A binder for this site has to satisfy two kinds of surface at once. The target, a DUF3108 domain-containing protein from Flavobacteriaceae, offers nonpolar and aromatic patches (C36, L45, L60, F89, F102, I178, W180) interrupted by charged and polar residues (R43, Q86, D153, T124). Grease alone leaves the charges unanswered, and charge alone wastes the hydrophobic patches.

Target sequence: MKNTILTILFCGIFQMVTAQNYIPTIKNNTELHYICKLHGQTRTLTLTTKIAYDKLVFDLDTRGVKSSIVILPEALKNGTELSYNQGEFAPVLNLKPTETFFMISQSAYQDLLKNDKFIYNNTTYVLDKNEDKNGAVIDGKSIDALHVIAQIDETEMWIVKNPEYPLICKITKNPLGINWTLVKIVDK

The starting binder is a minibinder with two helices joined by a long loop.

Starting binder sequence: SKKEILLELAKELIAAKEELDKILAKIDDNDNPPYGIFGYYNPNNPIYREIAELRKKIEELRKKIQQA

Folding the sequences together gives this model.
């Protein structure tokens, strides 16, 4: 009786101790699969990551059109605005030194950790105090992410807890009508 | 007052968002997607200029509210 009770408690405790969220690694040829919501229309998008000399490049292929989106090292470190790129595709698109794509900058992520808020596109995002709203489910896996809410509108973001590449794995209620969810990550 | 200014800006932001939503609902998916990197943009179609102008207005309103 004593050993049976200890075994049951140990198995329960062990399962709780070993349960943890996955933090995705971003490296060369990582595939990020998104579902994008464009005002009631649903699109799929795959970004393949390349890391070269402190630059992060997203190679995309959608409907037979290919483009390389370049995040400059200055933007990766200290960017302050998310590019939605509303223009024509180019084979290589170099973003402004202030612009990131599908992620916040490393410094914005540090502000989030230190101050429970950051500013992006001239909008303050505040960490949601309800910890139950943190995290995200991607391909059936729990991802370690922080839920933030815009202070002045209804925009919500989920920021992956990767200090080097803080992906916005989900954005909803964007007043620009541009929303997405990361649904699958494929490593090589 | 600051409260009256912020209320008026918030009403303008909601109105601009609602107008943008209506215009985006009219986009023929076979012509062009409604924004940027997921498709191409046709500068000869005035609906895309209207979308870009509304998005600029929304960003300017967010900035004004943030700074108020």
């Amino acid at each position: 009786m004593k050993n049976t009770i200890l075994t049951i408690l140990f198995c329960g405790i062990f399962q709780m101790v070993t349960a943890q969220n996955y933090i995705p690694t971003i490296k060369n040829n990582t595939e990020l699969h998104y579902i994008c919501k464009l005002h009631g229309q649903t699109r799929t998008l795959t970004l393949t990551t390349k890391i070269a000399y402190d630059k992060l490049v997203f190679d995309l292929d959608t409907r037979g059109v290919k483009s390389s989106i370049v995040i400059l090292p200055e933007a990766l470190k200290n960017g302050t605005e998310l590019s939605y790129n509303q223009g024509e595709f180019a084979p290589v698109l170099n973003l402004k030194p202030t612009e990131t794509f599908f992620m916040i900058s490393q410094s914005a992520y540090q502000d989030l950790l230190k101050n429970d808020k950051f500013i992006y596109n001239n909008t303050t995002y505040v960490l949601d105090k309800n910890e139950d709203k943190n995290g995200a489910v991607i391909d059936g896996k729990s991802i370690d992410a922080l839920h933030v809410i815009a202070q002045i509108d209804e925009t919500e973001m989920w920021i992956v807890k990767n200090p080097e590449y803080p992906l916005i794995c989900k954005i909803t209620k964007n007043p620009l009508g541009i929303n997405w969810t990361l649904v699958k990550i494929v490593d090589k | 007052s600051k409260k009256e200014i912020l209320l008026e800006l918030a009403k303008e932001l909601i109105a601009a968002k609602e107008e943008l939503d209506k215009i985006l609902a009219k986009i023929d998916d076979n012509d062009n997607p409604p924004y940027g990197i997921f498709g191409y943009y046709n500068p000869n179609n005035p609906i895309y200029r209207e979308i870009a102008e509304l998005r600029k207005k929304i960003e300017e309103l967010r900035k004004k509210i943030q700074q108020a």

In the starting model, helix 1 lies near the target's H39, P175 and L176. The loop reaches R43, L60 and F89, and helix 2 runs past Q86, D153 and T124. Structures and outcomes alike are computed, and no experiment stands behind them.

In each step, replacements are made to the best design so far, called the baseline. Try to answer before reading the result.

## Step 1: positions 21 and 62

Assume two replacements were introduced together: D to H at position 21 and R to Y at position 62. D21, on helix 1, touches the target's H39 and makes a backbone hydrogen bond to it. R62, on helix 2, forms a salt bridge with D153, hydrogen-bonds to Y125 and T155, and rests against I152 and P175. Is binding to the target predicted to drop?

Result: Yes, it is predicted to drop, and by a wide margin. The starting design remains the baseline. The model finds no dependable placement for the variant, so no new contacts can be read. Tyrosine carries no charge to pair with D153, which may contribute, but the pair does not show which replacement does the damage.

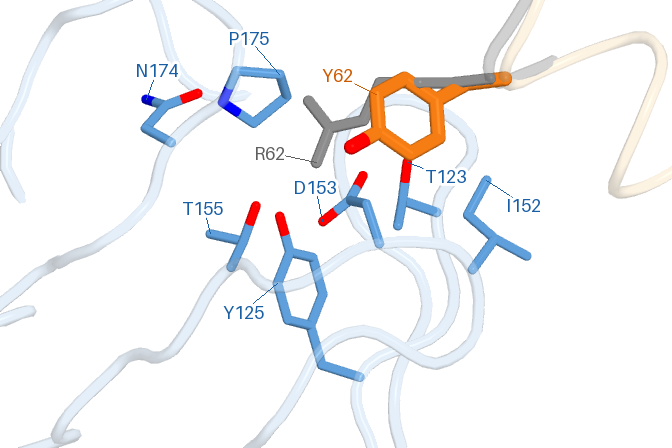
R62Y laid onto the earlier design's pose, with the old side chain in gray, the new one in orange and target residues including Y125, D153 and T155 in blue. Each close-up shows one of several predicted models, with close polar atoms joined by dashes; the description keeps to bonds found in a majority of the models.

## Step 2: position 13

Is predicted binding worse or better with L to K at position 13? L13 sits on helix 1 and makes only slight contact with the target's I152.

Result: Much worse, by prediction, so the baseline stands. Again no reliable pose emerges. So small a contact hardly explains so large a loss. Lysine puts a positive charge where a nonpolar side chain was, and that may disturb the binder itself more than the interface.

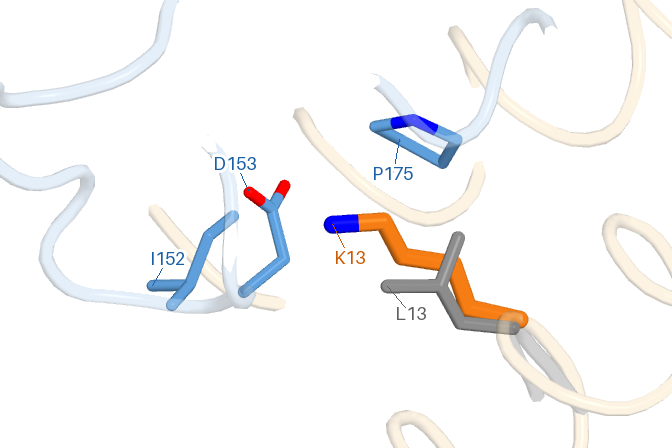
L13K laid onto the earlier design's pose, near target residues I152, D153 and P175.

## Step 3: positions 35 and 37

Rate this pair as a modification to the binder's predicted binding: Y to Q at position 35 and I to P at position 37. Both residues are in the loop. Y35 has no lasting contact with the target, while I37 is buried against L60, I69, N85, F89 and F101.

Result: Beneficial, most likely. The pair is carried forward as the new baseline. Q35 only grazes the target around T62, V65 and F89. P37 now lies against L45 and L60, and its backbone hydrogen-bonds to R43, as does the backbone of G36. On the helix 1 side, L24 gains a backbone hydrogen bond to Q41, and I27 settles against Q41 too. Proline is smaller than isoleucine but still nonpolar, which plausibly suits the leucines. The two replacements are not separated, so neither earns the credit alone.

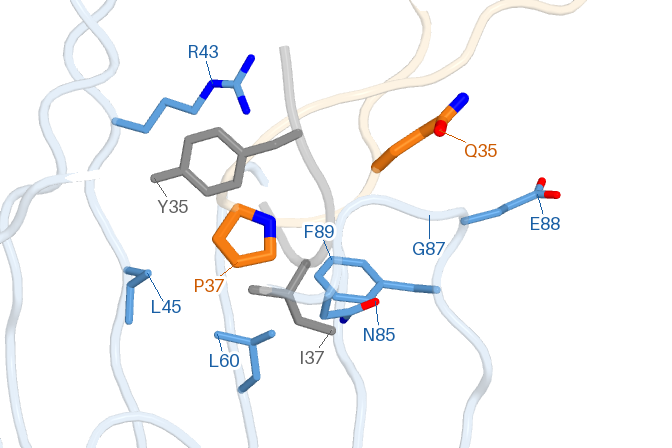
I37P and Y35Q, with target residues including R43, L45, L60 and F89.

## Step 4: position 21

Up, down or flat: where does predicted binding go after D to H at position 21, this time alone? In the present baseline, D21 on helix 1 simply rests against the target's H39.

Result: Up, by prediction, and H21 joins the baseline. The new side chain keeps H39, adds contact with P175 and hydrogen-bonds to the backbone of P175. Nearby, A25 gains a backbone-to-backbone hydrogen bond with H39. Histidine is larger than aspartate and still polar, which probably helps it cover the proline while making a hydrogen bond. This also casts more suspicion on R62Y in step 1, although the baseline has changed since then.

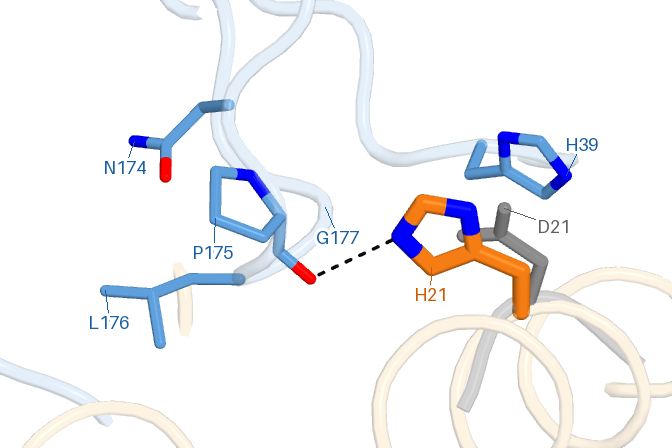
D21H, with target residues including H39, P175 and L176.

## Step 5: position 36

Can G to T at position 36 be regarded as beneficial for predicted engagement of the target? G36 is a loop residue whose backbone hydrogen-bonds to the target's R43.

Result: No, it is predicted to be strongly detrimental, and the baseline keeps G36. The variant's pose is too uncertain to yield contacts. Glycine has no side chain, so even a modest one such as threonine's may be too bulky for this loop as it stands.

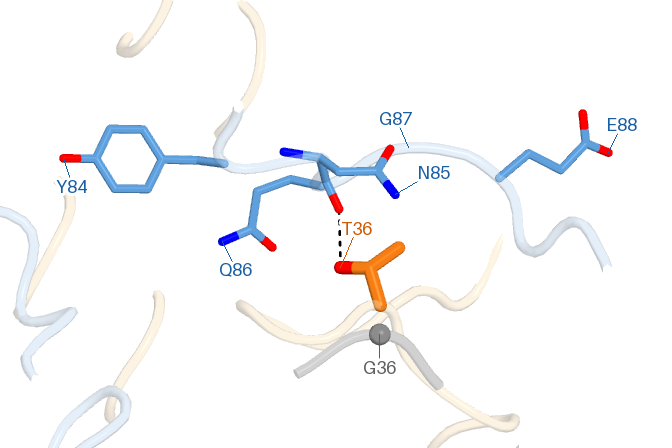
G36T, with target residues Y84, N85, Q86, G87 and E88.

## Step 6: positions 13 and 36

Quick question: do L to K at position 13 and G to T at position 36, made together, improve predicted binding? L13, on helix 1, has no steady contact with the target here. G36, in the loop, offers its backbone hydrogen bond to R43.

Result: No, the combination is predicted to bind far worse, and the baseline is unchanged. No trustworthy pose results. G36T alone fails on this same baseline, and an added lysine charge does not rescue it. The contacts say no more than that.

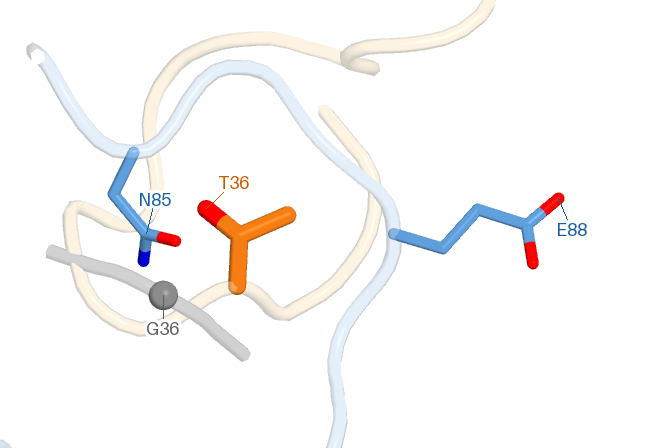
G36T, with target residues N85 and E88.

## Step 7: positions 29 and 55

Assume D to A at position 29 and R to K at position 55 were introduced together. D29, in the loop, forms salt bridges with the target's R43 and R63, makes a backbone hydrogen bond to R63 and touches Q41. R55, on helix 2, hydrogen-bonds to Q86 and to the backbone of L176, and lies against Q86, L176 and I178. Is binding predicted to drop?

Result: Yes, a steep drop is predicted, and neither replacement is kept. The new side chains cannot be placed with confidence. Alanine has no charge to offer two arginines, a likely part of the loss. Lysine keeps the positive charge of R55, so its share is harder to judge, and the pair does not settle it.

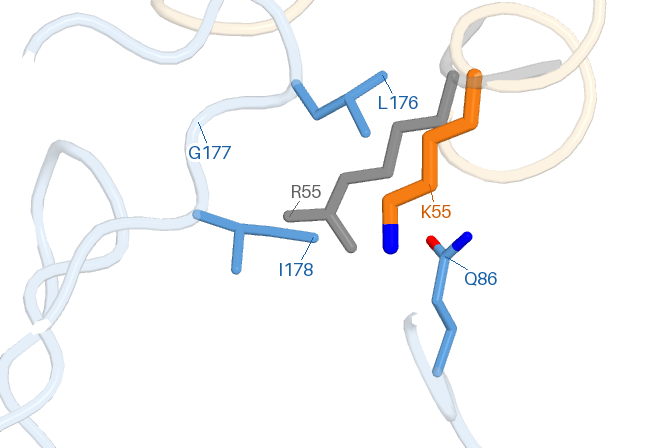
R55K laid onto the earlier design's pose, near target residues Q86, L176, G177 and I178.

## Step 8: positions 28 and 36

Is predicted binding worse or better with D to I at position 28 plus G to T at position 36? D28 is a loop residue with no steady target contact, and G36 is the neighbor of R43 met before.

Result: Far worse, by prediction, and the baseline stays. No usable pose appears. G36T is already harmful alone in this setting, so the result says little about D28I.

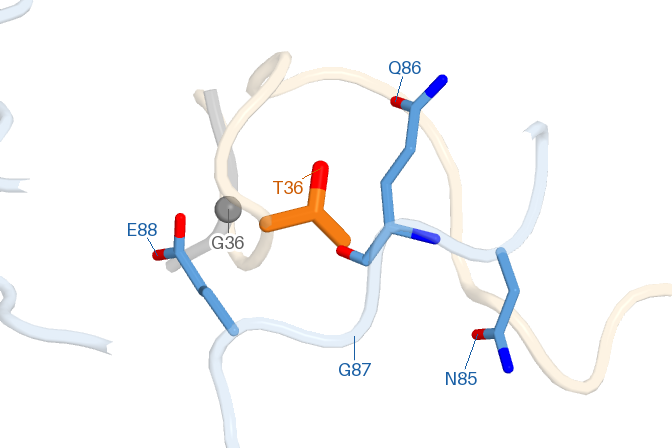
G36T, with target residues N85, Q86, G87 and E88.

## Step 9: position 66

Rate Q to D at position 66 as a modification to predicted binding. Q66, near the end of helix 2, hydrogen-bonds to the target's T124 through both that residue's side chain and its backbone, and touches N122 and T123.

Result: Harmful, most likely, and severely so. Q66 stays in the baseline. The model gives no firm position for D66. Aspartate is shorter than glutamine and negatively charged, so it may fail to reproduce the same polar contacts.

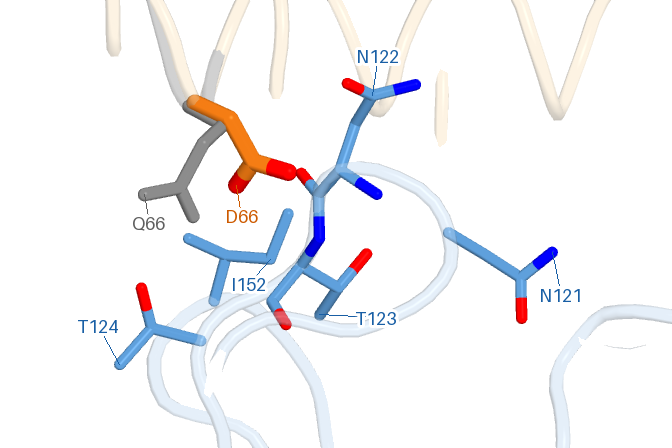
Q66D laid onto the earlier design's pose, near target residues including N122, T123 and T124.

## Step 10: position 13

Up, down or flat: what happens to predicted binding after L to K at position 13, alone on the improved baseline? L13 has no steady contact with the target.

Result: Down, a long way, by prediction. L13 is retained. As on the starting design, the pose is unreliable. With no contact to lose, the interface offers no explanation. A charge replacing a nonpolar side chain, at some cost to the binder's own packing, remains the simplest guess.

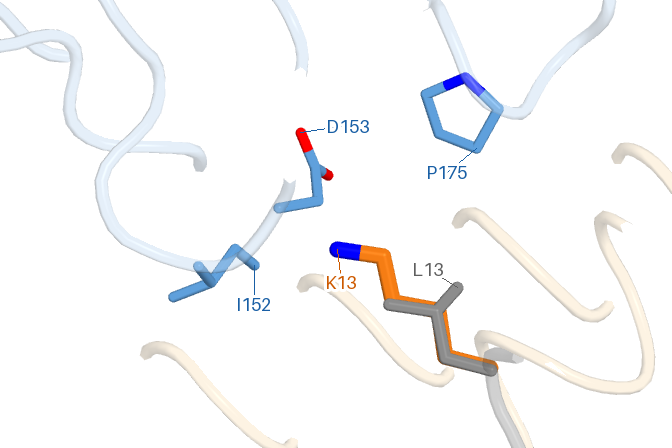
L13K laid onto the earlier design's pose, near target residues I152, D153 and P175.

## Step 11: position 28

Can D to I at position 28, now alone, be regarded as beneficial for predicted engagement? D28 sits in the loop just after helix 1, without a steady target contact.

Result: No, it is predicted to be highly detrimental, and D28 stays. The model offers no dependable pose. The contacts do not explain the loss. Isoleucine trades a charged side chain for a greasy one, which may suit this part of the loop poorly.

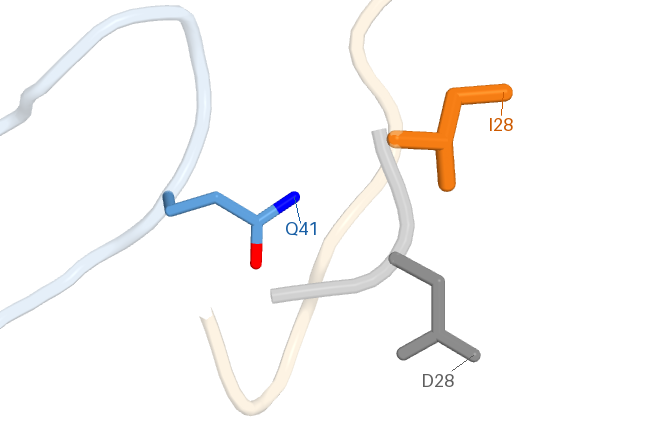
D28I, with target residue Q41.

## Step 12: position 24

Quick question: does L to S at position 24 make the binder bind better, by prediction? L24, on helix 1, lies against the target's H39, and its backbone hydrogen-bonds to Q41.

Result: No, it is predicted to bind worse, though this time the pose can be read. The baseline keeps L24. S24 still touches H39, but the hydrogen bond to Q41 is gone. H21 loses its contact and hydrogen bond with P175, and A25 loses its bond with H39. L20 and Y40 pick up contact with H39, and Y40 also meets L38, which does not make up the difference. Serine is smaller and more polar, so it probably covers H39 less well.

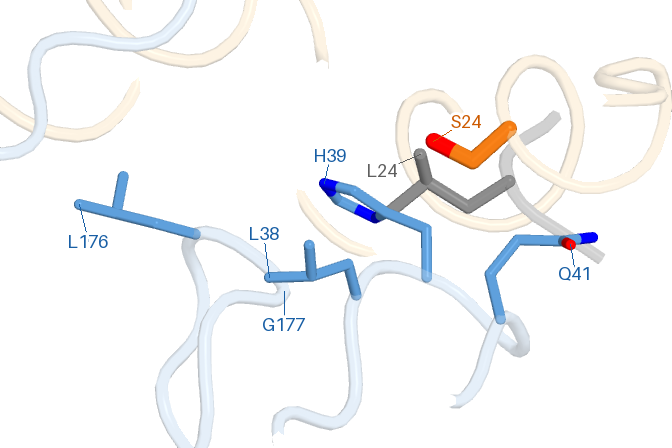
L24S, with target residues including L38, H39 and Q41.

## Step 13: position 40

Assume Y to A at position 40 were introduced. Y40, in the loop, hydrogen-bonds to the target's Q41 and rests against it. Is binding predicted to drop?

Result: Yes, a large drop is predicted, and Y40 remains. No confident placement is available for A40. Alanine has neither the aromatic ring nor the hydroxyl, so the contact with Q41 is probably lost.

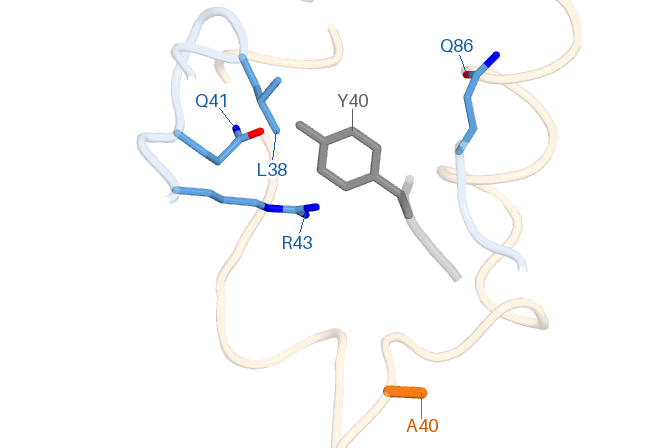
Y40A laid onto the earlier design's pose, near target residues L38, Q41, R43 and Q86.

## Step 14: positions 21 and 38

Is predicted binding worse or better with H to Y at position 21 and F to L at position 38? H21, on helix 1, touches H39 and P175 and hydrogen-bonds to the backbone of P175. F38, in the loop, is surrounded by the target's C36, L38, Y84, F102, I178 and W180.

Result: Much worse, by prediction. Both original residues stay in the baseline. The pose is not clear enough to show new contacts. Leucine is nonpolar but smaller than phenylalanine and not aromatic, so it may fill this pocket poorly. The effect of Y21 cannot be separated out.

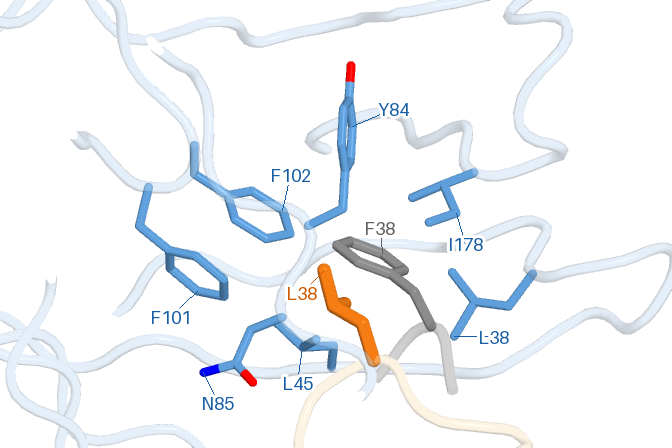
F38L, with target residues including L38, Y84, F102 and I178.

## Step 15: positions 21 and 68

Rate H to S at position 21 with A to L at position 68 as a modification to predicted binding. H21 makes the contacts with H39 and P175 just described, and A68, the last residue of the chain, has no steady target contact.

Result: Harmful, most likely, and by a large margin, so the baseline is kept. No new contact can be trusted. Serine is polar but much smaller than histidine and may not cover H39 and P175 together. L68 might also contribute, since the two were not tried apart.

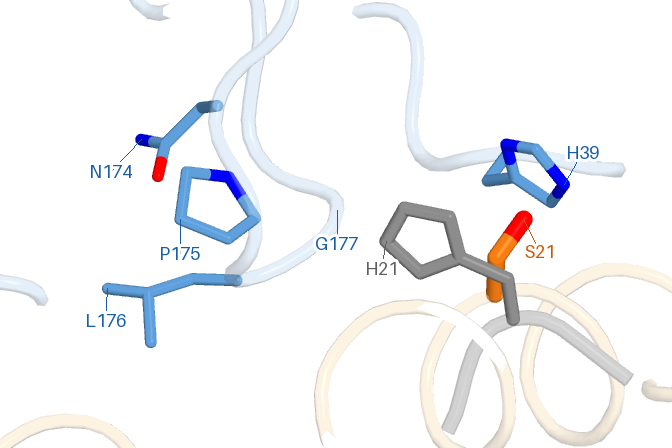
H21S laid onto the earlier design's pose, near target residues including H39 and P175.

## Step 16: positions 36 and 41

Up, down or flat: where does predicted binding go after G to T at position 36 together with Y to G at position 41? G36 holds R43 through its backbone. Y41, also in the loop, has no steady target contact in this baseline.

Result: Up, by prediction, and the pair becomes the new baseline. T36 now touches N85 and F89, and its side chain hydrogen-bonds to the backbone of G87. G41 has no steady contact. On helix 2, R62 gains a hydrogen bond to N174 but loses the one to Y125, and R55 no longer rests against Q86. Since G36T fails without Y41G, removing the bulky tyrosine may make room for threonine. Y41G was never tried alone, so its own effect is unknown.

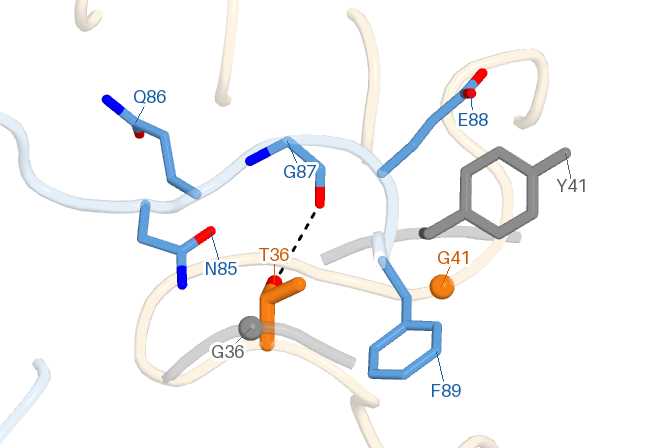
G36T and Y41G, with target residues N85, Q86, G87, E88 and F89.

## The final design

The baseline after step 16 is the best design overall, predicted to bind far better than the start. It carries H21, Q35, T36, P37 and G41.

Final binder sequence: SKKEILLELAKELIAAKEELHKILAKIDDNDNPPQTPFGYGNPNNPIYREIAELRKKIEELRKKIQQA

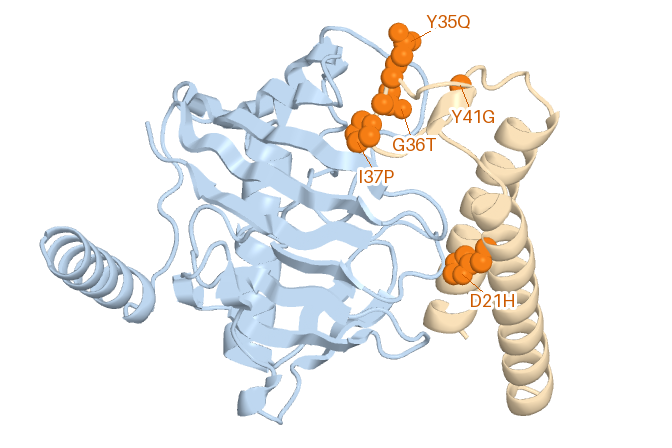
The whole final complex, with the target in pale blue, the binder in pale orange and the side chains that differ from the start as orange spheres.

## What this target wants from a binder

The predictions favor a helix 1 that pairs nonpolar cover with one well-placed polar ring. L24 should stay nonpolar against H39. Histidine at position 21 improves on aspartate by also engaging P175, while tyrosine and serine there appear only in losing pairs, so the case against them is suggestive.

In the loop, the predictions favor an aromatic residue at position 38 for the pocket around F102 and W180, though leucine was tested only alongside H21Y. Y40 should keep its ring and hydroxyl for Q41. An acidic D29 suits R43, and proline at 37 suits L60, each with the doubt that comes from paired replacements. Threonine at 36 is favored only with glycine at 41; with tyrosine there, keep glycine at 36.

On helix 2, the predictions favor arginine at 62 facing D153, arginine at 55 for Q86 and L176, and glutamine at 66 for T124. The evidence is cleanest for Q66, which was changed alone.

Finally, avoid a lysine at position 13 or an isoleucine at position 28. Neither original residue holds the target steadily, yet each replacement alone is predicted to be very costly. A residue can matter without touching the target.